Target, an SRPBCC family protein from Rhodobacterales: MKFTAKHDLEAPVEGVFARCSDFAAIERAALERGVEVTRRSVLTQPGAQLGWDVRVKLRGRARDLQVELVGCDAPDSVIYVIEGAGVRSEVVTEFVSLARNRTRIHVAIDTRPKTMGGRLLIQSLKLAKGSLNRKLKKRLSDFGLRLEEEVEQV

Starting design, a 90-residue minibinder: DEEEEEEAEEIFELLLDILDIMIDEFGDREFERFYDRVQRAKENGESYEDIFRLFQRFLESRLRSSSSSESGEERKFAEFLLKLVRSAER

The two are predicted to dock like this:
Amino acid sequence: MKFTAKHDLEAPVEGVFARCSDFAAIERAALERGVEVTRRSVLTQPGAQLGWDVRVKLRGRARDLQVELVGCDAPDSVIYVIEGAGVRSEVVTEFVSLARNRTRIHVAIDTRPKTMGGRLLIQSLKLAKGSLNRKLKKRLSDFGLRLEEEVEQV
Amino acid sequence: DEEEEEEAEEIFELLLDILDIMIDEFGDREFERFYDRVQRAKENGESYEDIFRLFQRFLESRLRSSSSSESGEERKFAEFLLKLVRSAER
Repeated sequence: MKFTAKHDLEAPVEGVFARCSDFAAIERAALERGVEVTRRSVLTQPGAQLGWDVRVKLRGRARDLQVELVGCDAPDSVIYVIEGAGVRSEVVTEFVSLARNRTRIHVAIDTRPKTMGGRLLIQSLKLAKGSLNRKLKKRLSDFGLRLEEEVEQV
Repeated sequence: DEEEEEEAEEIFELLLDILDIMIDEFGDREFERFYDRVQRAKENGESYEDIFRLFQRFLESRLRSSSSSESGEERKFAEFLLKLVRSAER
């Protein structure tokens, strides 16, 4: 099951990539917002360099995710693998320089089952695919606008 | 046995994950209240077998009654959940 979104912003690609690959700052921001994030000491994915255990609350119920950074090629891409609830998602973020001060962020998410329960969960996600893809596009747009402001202030 | 308890827990979590997707998608308050009822039943120590019977009875009752707010897609989610919980009860 695949989702894609893109957003163009008025910033140089090196600055955009630097903000999106500052993992320590991203981790601190998540902790300040009350997200339970812990650095993983044992990594499980091929090529993994960093990892986090992330706990989110979903309608009062805690759900655990494992996030691992499996690719970071400056200034071109950042690749994560996220596992939880019997599914595995590969998240590929690509940065394309359109001009000296214009960058495209392209996000592709490929979600695959790891377990029989994951197969069933993906069937239900397919029923909501249009809505989920619209939410992804909105989240990326909001993130890109905020990022554009942050790069300009530097 | 221990293996069946682990399977029941996995099925319980799956049912609630699907129900949460459904609630987010449709905003149906009856399903929201049912989600809360199931959570309380679990907190009160009810068995997975009893919780699965709660799911089955709720979904069967909901699918028999017509709701003015229920869409065709919402009905498909409810039917999917009912099929899952029935297979869990064998």

The site has two faces. A basic patch on the target, formed by Arg59, Arg61 and Arg63, meets acidic residues on the binder's first helix and part of its second. Beside it, a target helix presents Leu120, Leu121, Ser124, Leu125 and Leu127 to nonpolar residues on the binder's first and fourth helices. All structures and binding outcomes here are computed, not measured.

## Variant 1

The mutations are leucine 14 to threonine, aspartate 36 to tyrosine and serine 61 to arginine. Only Leu14 has steady contacts, with the target's Gly117, Leu120 and Leu121. Relative to the start, the predicted association strengthens, and this becomes the working design.

Thr14 keeps only Gly117, Tyr36 packs on target Arg59, and the binder's new Arg61 makes no steady contact. Binder Glu10 gains hydrogen bonds to target Thr115 and the Gly117 backbone, while two backbone bonds elsewhere are lost. The new contacts may explain the gain, but no single mutation can be credited.

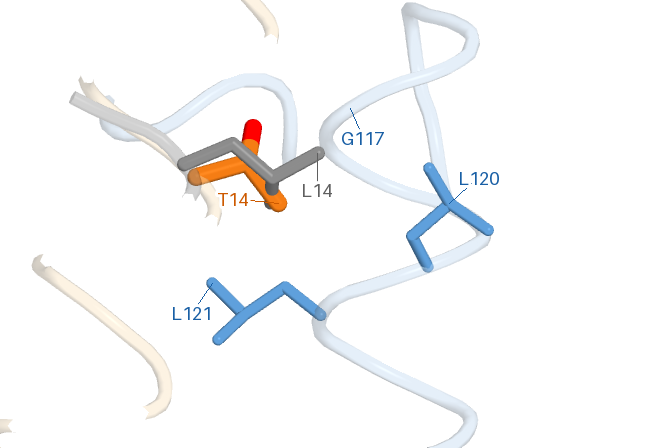
Leucine 14 to threonine near target Gly117, Leu120 and Leu121, with the old side chain gray, the new one orange and target residues blue. The close-ups each come from a single predicted structure, whose polar contacts are dashed; a bond that most other predictions lack is treated as absent in the text.

## Variant 2

Glutamate 10 to isoleucine, tyrosine 35 to aspartate and phenylalanine 77 to histidine replace residues touching target Thr115 and Gly117, Arg59, and Ser124, Leu127 and Ala128, respectively. Grafting them onto the working design greatly loosens its predicted grip.

Asp35 forms salt bridges with target Arg59 and Arg61, and His77 hydrogen-bonds to Ser124. However, Ile10 loses its contacts, and binder Glu13 and Asp17 lose their bridges to target Arg61. The new polar bonds apparently cannot replace the old ones.

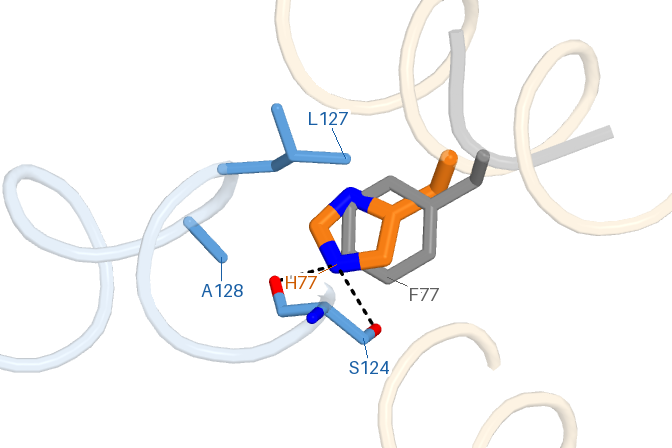
Phenylalanine 77 to histidine beside target Ser124, Leu127 and Ala128.

## Variant 3

Glutamine 39 to glutamate changes a hydrogen-bond partner of the target's Arg59 backbone. Phenylalanine 77 to methionine and phenylalanine 80 to methionine replace two rings lying along the target helix. The predicted verdict is strongly unfavorable.

Glu39, whose carboxylate cannot donate a hydrogen bond, only grazes the arginines. Met77 loses target Ala128, and Met80 trades Leu120 for Leu127. Flexible chains may cover this surface less well than flat rings.

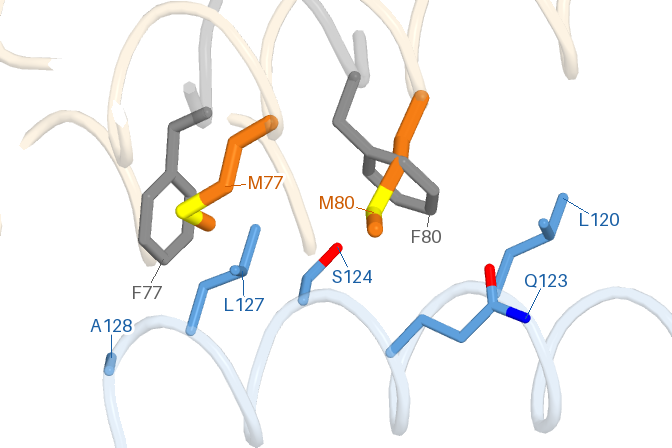
Phenylalanines 77 and 80 to methionine against target Leu120, Gln123, Ser124, Leu127 and Ala128.

## Variant 4

This variant combines glutamate 10 to lysine, aspartate 24 to valine and leucine 84 to valine. The old residues bond to target Thr115 and Gly117, pair with Arg59 and pack on Leu120, respectively. The modelled association is weaker than the working design's.

Val84 still reaches target Leu120, but Lys10 has no steady partner and Val24 cannot form a salt bridge. Losing two acids at a basic site is the likely cost.

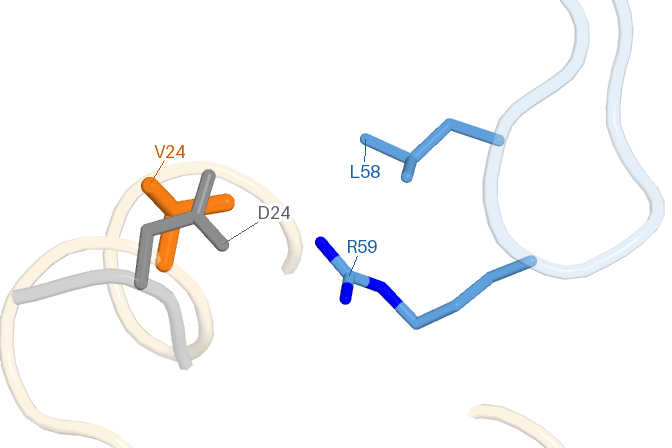
Aspartate 24 to valine near target Leu58 and Arg59.

## Variant 5

Leucine 16 to alanine, isoleucine 21 to valine and lysine 76 to histidine alter residues resting on target Arg61, Leu125 and Leu127, in that order. Together they are expected to loosen the grip sharply.

All three keep their partners, so the contacts do not explain the drop. The smaller Ala16 and Val21 may simply bury less surface.

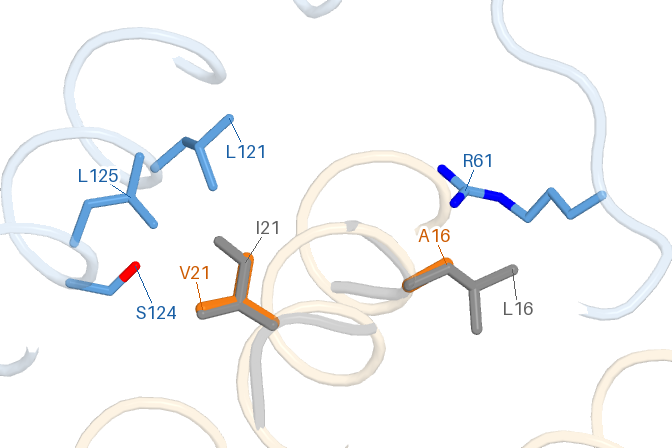
Leucine 16 to alanine and isoleucine 21 to valine, with target Arg61, Leu121, Ser124 and Leu125.

## Variant 6

The mutations are tyrosine 35 to tryptophan, glutamate 73 to valine and phenylalanine 80 to tryptophan. Tyr35 lies on target Arg59, Glu73 grazes Leu127, and Phe80 covers Leu120, Gln123 and Ser124. The computed result is highly unfavorable.

No reliable bound arrangement emerges, so new contacts cannot be read. Crowding by the larger rings is one possibility.

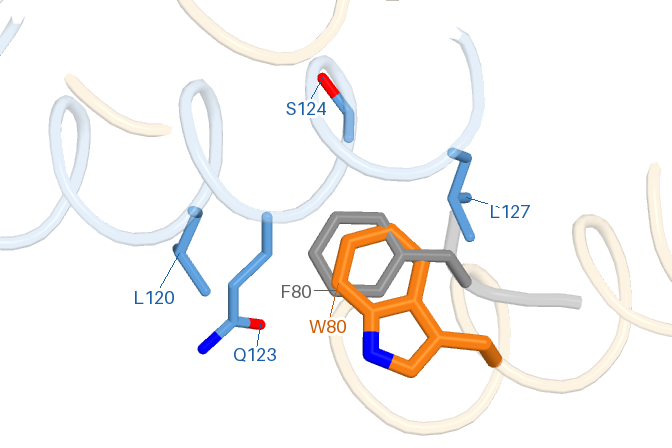
Phenylalanine 80 to tryptophan, overlaid on the earlier design's pose, with target Leu120, Gln123, Ser124 and Leu127.

## Variant 7

Glutamate 13 to aspartate shortens an acid paired with target Arg61. Isoleucine 18 to leucine reshapes a contact with target Leu121 and Ser124, and glutamate 73 to threonine changes a glancing one with Leu127. Predicted association falls far below the working design's.

Asp13 bridges both target Arg61 and Arg63, and Thr73 packs on Leu127, but Leu18 loses Ser124. Isoleucine's shape may matter, though the contacts hardly explain so large a decline.

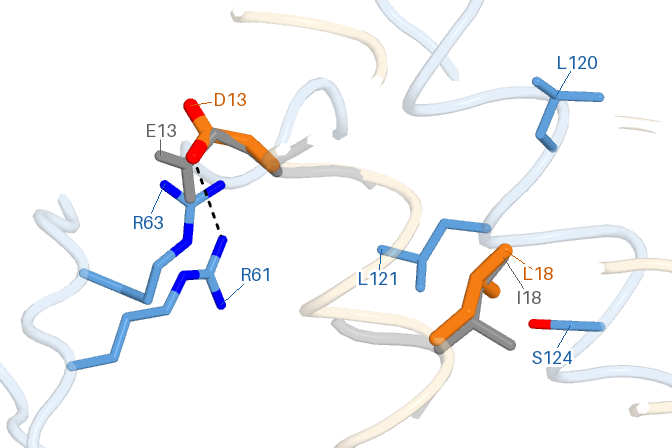
Glutamate 13 to aspartate and isoleucine 18 to leucine, with target Arg61, Arg63, Leu120, Leu121 and Ser124.

## Variant 8

Isoleucine 18 to valine, glutamate 73 to leucine and phenylalanine 80 to methionine all face the target helix, where the old residues meet Leu121 and Ser124, brush Leu127, and cover Leu120, Gln123 and Ser124, respectively. Grafting them in loosens the modelled grip.

Leu73 packs on target Leu127, but Val18 loses Leu121 and Met80 loses Leu120. Covering those two leucines seems worth more than the added contact.

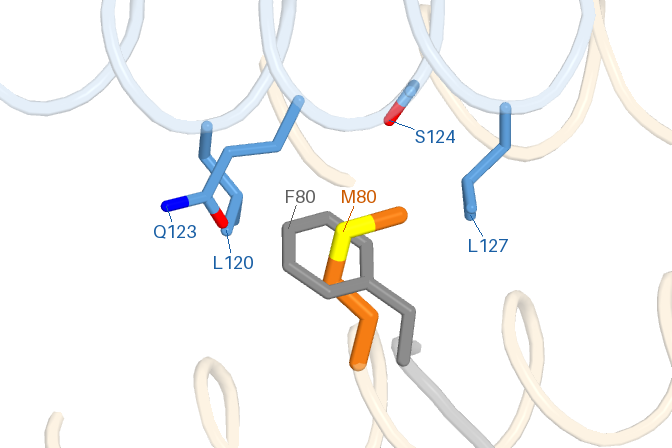
Phenylalanine 80 to methionine beside target Leu120, Gln123, Ser124 and Leu127.

## Variant 9

Glutamate 10 to threonine and isoleucine 18 to glutamine accompany aspartate 20 to methionine. Glu10 holds target Thr115 and Gly117, Ile18 meets Leu121 and Ser124, and Asp20 touches Leu58 while bridging Arg59 and Arg61. The binding prediction is strongly unfavorable.

Thr10 loses its hydrogen bonds, and Met20 packs without salt bridges. Gln18 bonds to target Ser124 and the Leu120 backbone but leaves Leu121. Each position plausibly now has chemistry less suited to its surroundings.

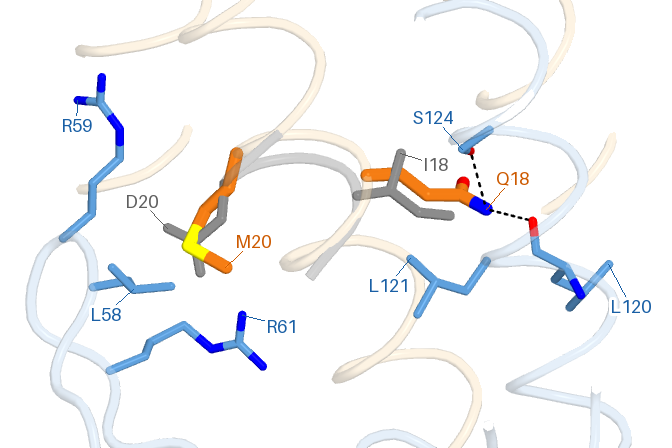
Aspartate 20 to methionine and isoleucine 18 to glutamine, with target Leu58, Arg59, Arg61, Leu120, Leu121 and Ser124.

## Variant 10

The mutations are tyrosine 36 to aspartate, tyrosine 48 to phenylalanine and phenylalanine 77 to glutamine. Tyr36 rests on target Arg59, Tyr48 has no steady contact, and Phe77 covers Ser124, Leu127 and Ala128. Relative to the working design, the computed association is much weaker.

The binder has no dependable placement on the target. Removing an aromatic contact from each face of the site could be responsible.

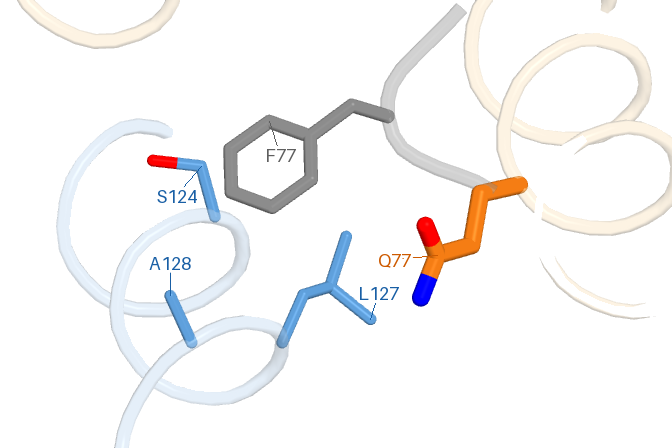
Phenylalanine 77 to glutamine, overlaid on the earlier design's pose, with target Ser124, Leu127 and Ala128.

## Variant 11

Glutamate 10 to glutamine neutralizes the partner of target Thr115 and Gly117. Leucine 16 to isoleucine changes a contact with target Arg61, and glutamate 32 to aspartate a faint one with Arg59. The expected grip loosens greatly.

Ile16 and Asp32 keep those contacts, but Gln10 makes no steady one. Binder Asp20 loses target Arg61, while Asp24 gains Lys135. Since glutamine matches glutamate in size, the charge probably matters: a carboxylate suits the backbone NH groups exposed at the start of a helix.

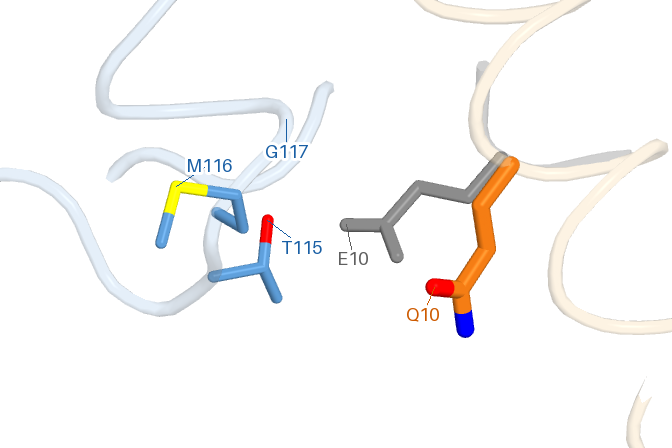
Glutamate 10 to glutamine near target Thr115, Met116 and Gly117.

## Variant 12

This variant carries isoleucine 21 to methionine, glutamate 25 to aspartate and tyrosine 36 to glutamate. Ile21 touches target Leu125 and Tyr36 touches Arg59, while Glu25 packs on Ala128 and Leu132 and bonds to Ser131 and Lys135. The modelled verdict is very unfavorable.

Met21 adds target Ser124. Asp25 keeps the polar bonds but loses the packing, and Glu36 finds no steady partner despite complementing arginine's charge. Reach and surface coverage appear to count alongside charge.

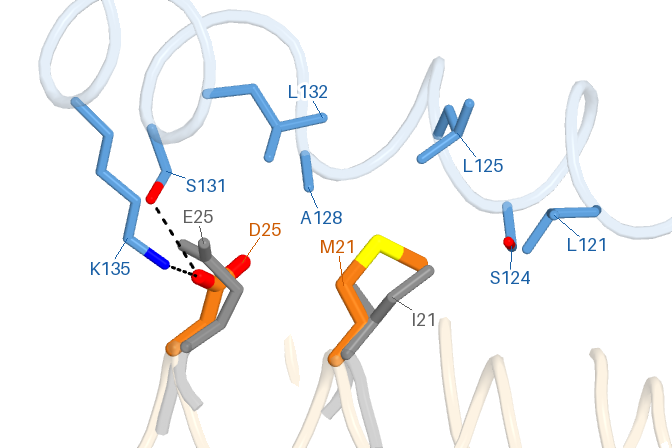
Glutamate 25 to aspartate and isoleucine 21 to methionine, with target Leu121, Ser124, Leu125, Ala128, Ser131, Leu132 and Lys135.

## Variant 13

Aspartate 17 to glycine and aspartate 20 to glutamate alter acids that together bridge all three target arginines. Phenylalanine 80 to tyrosine adds a hydroxyl to the ring on target Leu120, Gln123 and Ser124. The predicted association weakens severely.

Tyr80 keeps its packing and bonds to the target's Leu120 backbone. Gly17 forms no bridges, and Glu20 shifts from target Leu58 and Arg59 toward Arg63, keeping Arg61. The disrupted charge network is a likely cause, and glycine may also destabilize the binder's helix.

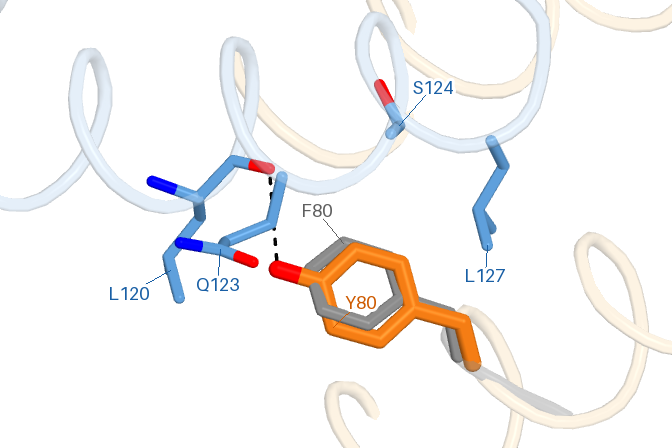
Phenylalanine 80 to tyrosine against target Leu120, Gln123, Ser124 and Leu127.

## Variant 14

The mutations are arginine 29 to lysine, asparagine 44 to alanine and leucine 84 to valine. Only Leu84 steadily touches the target, at Leu120. Grafting them in improves the predicted grip, and this becomes the working design.

Val84 keeps that contact and the other two make none, so the contacts leave the gain unexplained. Alanine may stabilize the binder's second helix. Val84 also appears in variant 4, which suggests that the lost acids caused that decline.

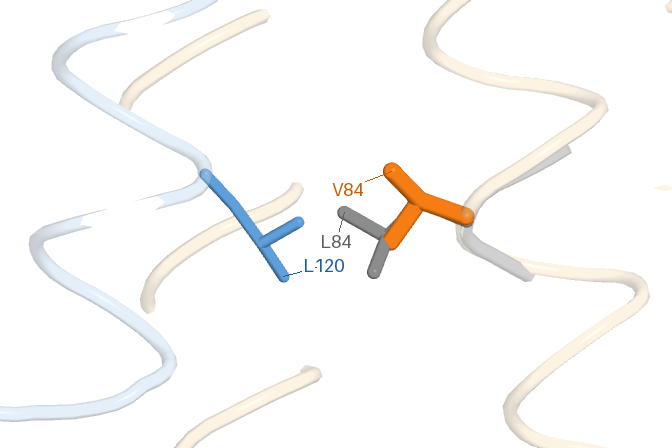
Leucine 84 to valine beside target Leu120.

## Variant 15

Aspartate 17 to tryptophan, isoleucine 23 to glutamate and glutamine 39 to glutamate replace residues that bridge target Arg61 and Arg63, pack on Arg59 and bond to its backbone, respectively. The computed outcome is strongly unfavorable.

Trp17 packs on target Arg63 and Ala85, Glu23 only skims Arg59, and Glu39 bridges Arg61. The binder shifts, separating its Asp20 from target Arg61 and its Ile21 from Leu125. As with glycine, losing the acid at position 17 probably hurts, and the bulky ring may force the movement.

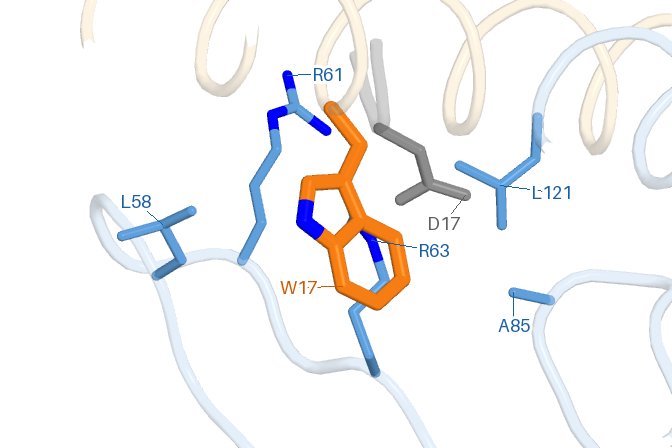
Aspartate 17 to tryptophan among target Leu58, Arg61, Arg63, Ala85 and Leu121.

## Variant 16

Aspartate 24 to threonine and tyrosine 36 to glutamine change a salt bridge and a packing contact with target Arg59. Phenylalanine 80 to arginine replaces the ring on target Leu120, Gln123 and Ser124. Predicted association is far weaker than the working design's.

Thr24 makes only glancing contacts, Gln36 has no steady one, and Arg80 makes just a hydrogen bond to target Gln123. Binder Glu10 and Gln39 also lose their backbone bonds. Both faces of the site lose support, which likely explains the drop.

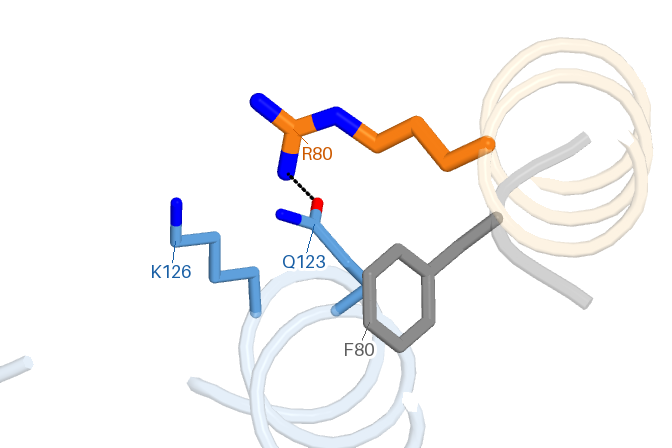
Phenylalanine 80 to arginine near target Gln123 and Lys126, with the old binder overlaid on the new pose.

## The design and its site

The best design is variant 14, which includes the mutations of variant 1: DEEEEEEAEEIFETLLDILDIMIDEFGDKEFERFYYRVQRAKEAGESYEDIFRLFQRFLERRLRSSSSSESGEERKFAEFLLKVVRSAER

It is predicted to bind far better than the start, with a confidently modelled interface.

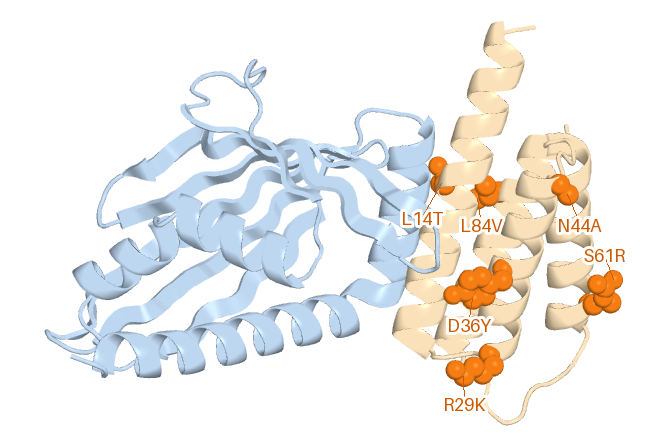
The final complex, with the target pale blue, the binder pale orange and side chains that differ from the start as orange spheres.

Because mutations come in groups, each positional preference is an inference. At the target's basic patch, the predictions favor binder acids Glu13, Asp17, Asp20 and Asp24, supported by Tyr35, Tyr36 and Ile23 packing on target Arg59 and Gln39 bonding to its backbone. Along the target helix, they favor Glu10 at its start, Glu25 reaching target Ser131 and Lys135, and close nonpolar coverage between them from Ile18, Ile21, Phe77 and Phe80. The smaller Thr14 and Val84 are accommodated.

The predictions argue against removing the established acids, swapping packing residues for extra acids, or adding tryptophan at the positions tried. Even conservative replacements of the binder's Ile18, Ile21, Phe77 and Phe80 appear only in poorer variants, and a new hydrogen bond or salt bridge does not appear to make up for disturbing these contacts.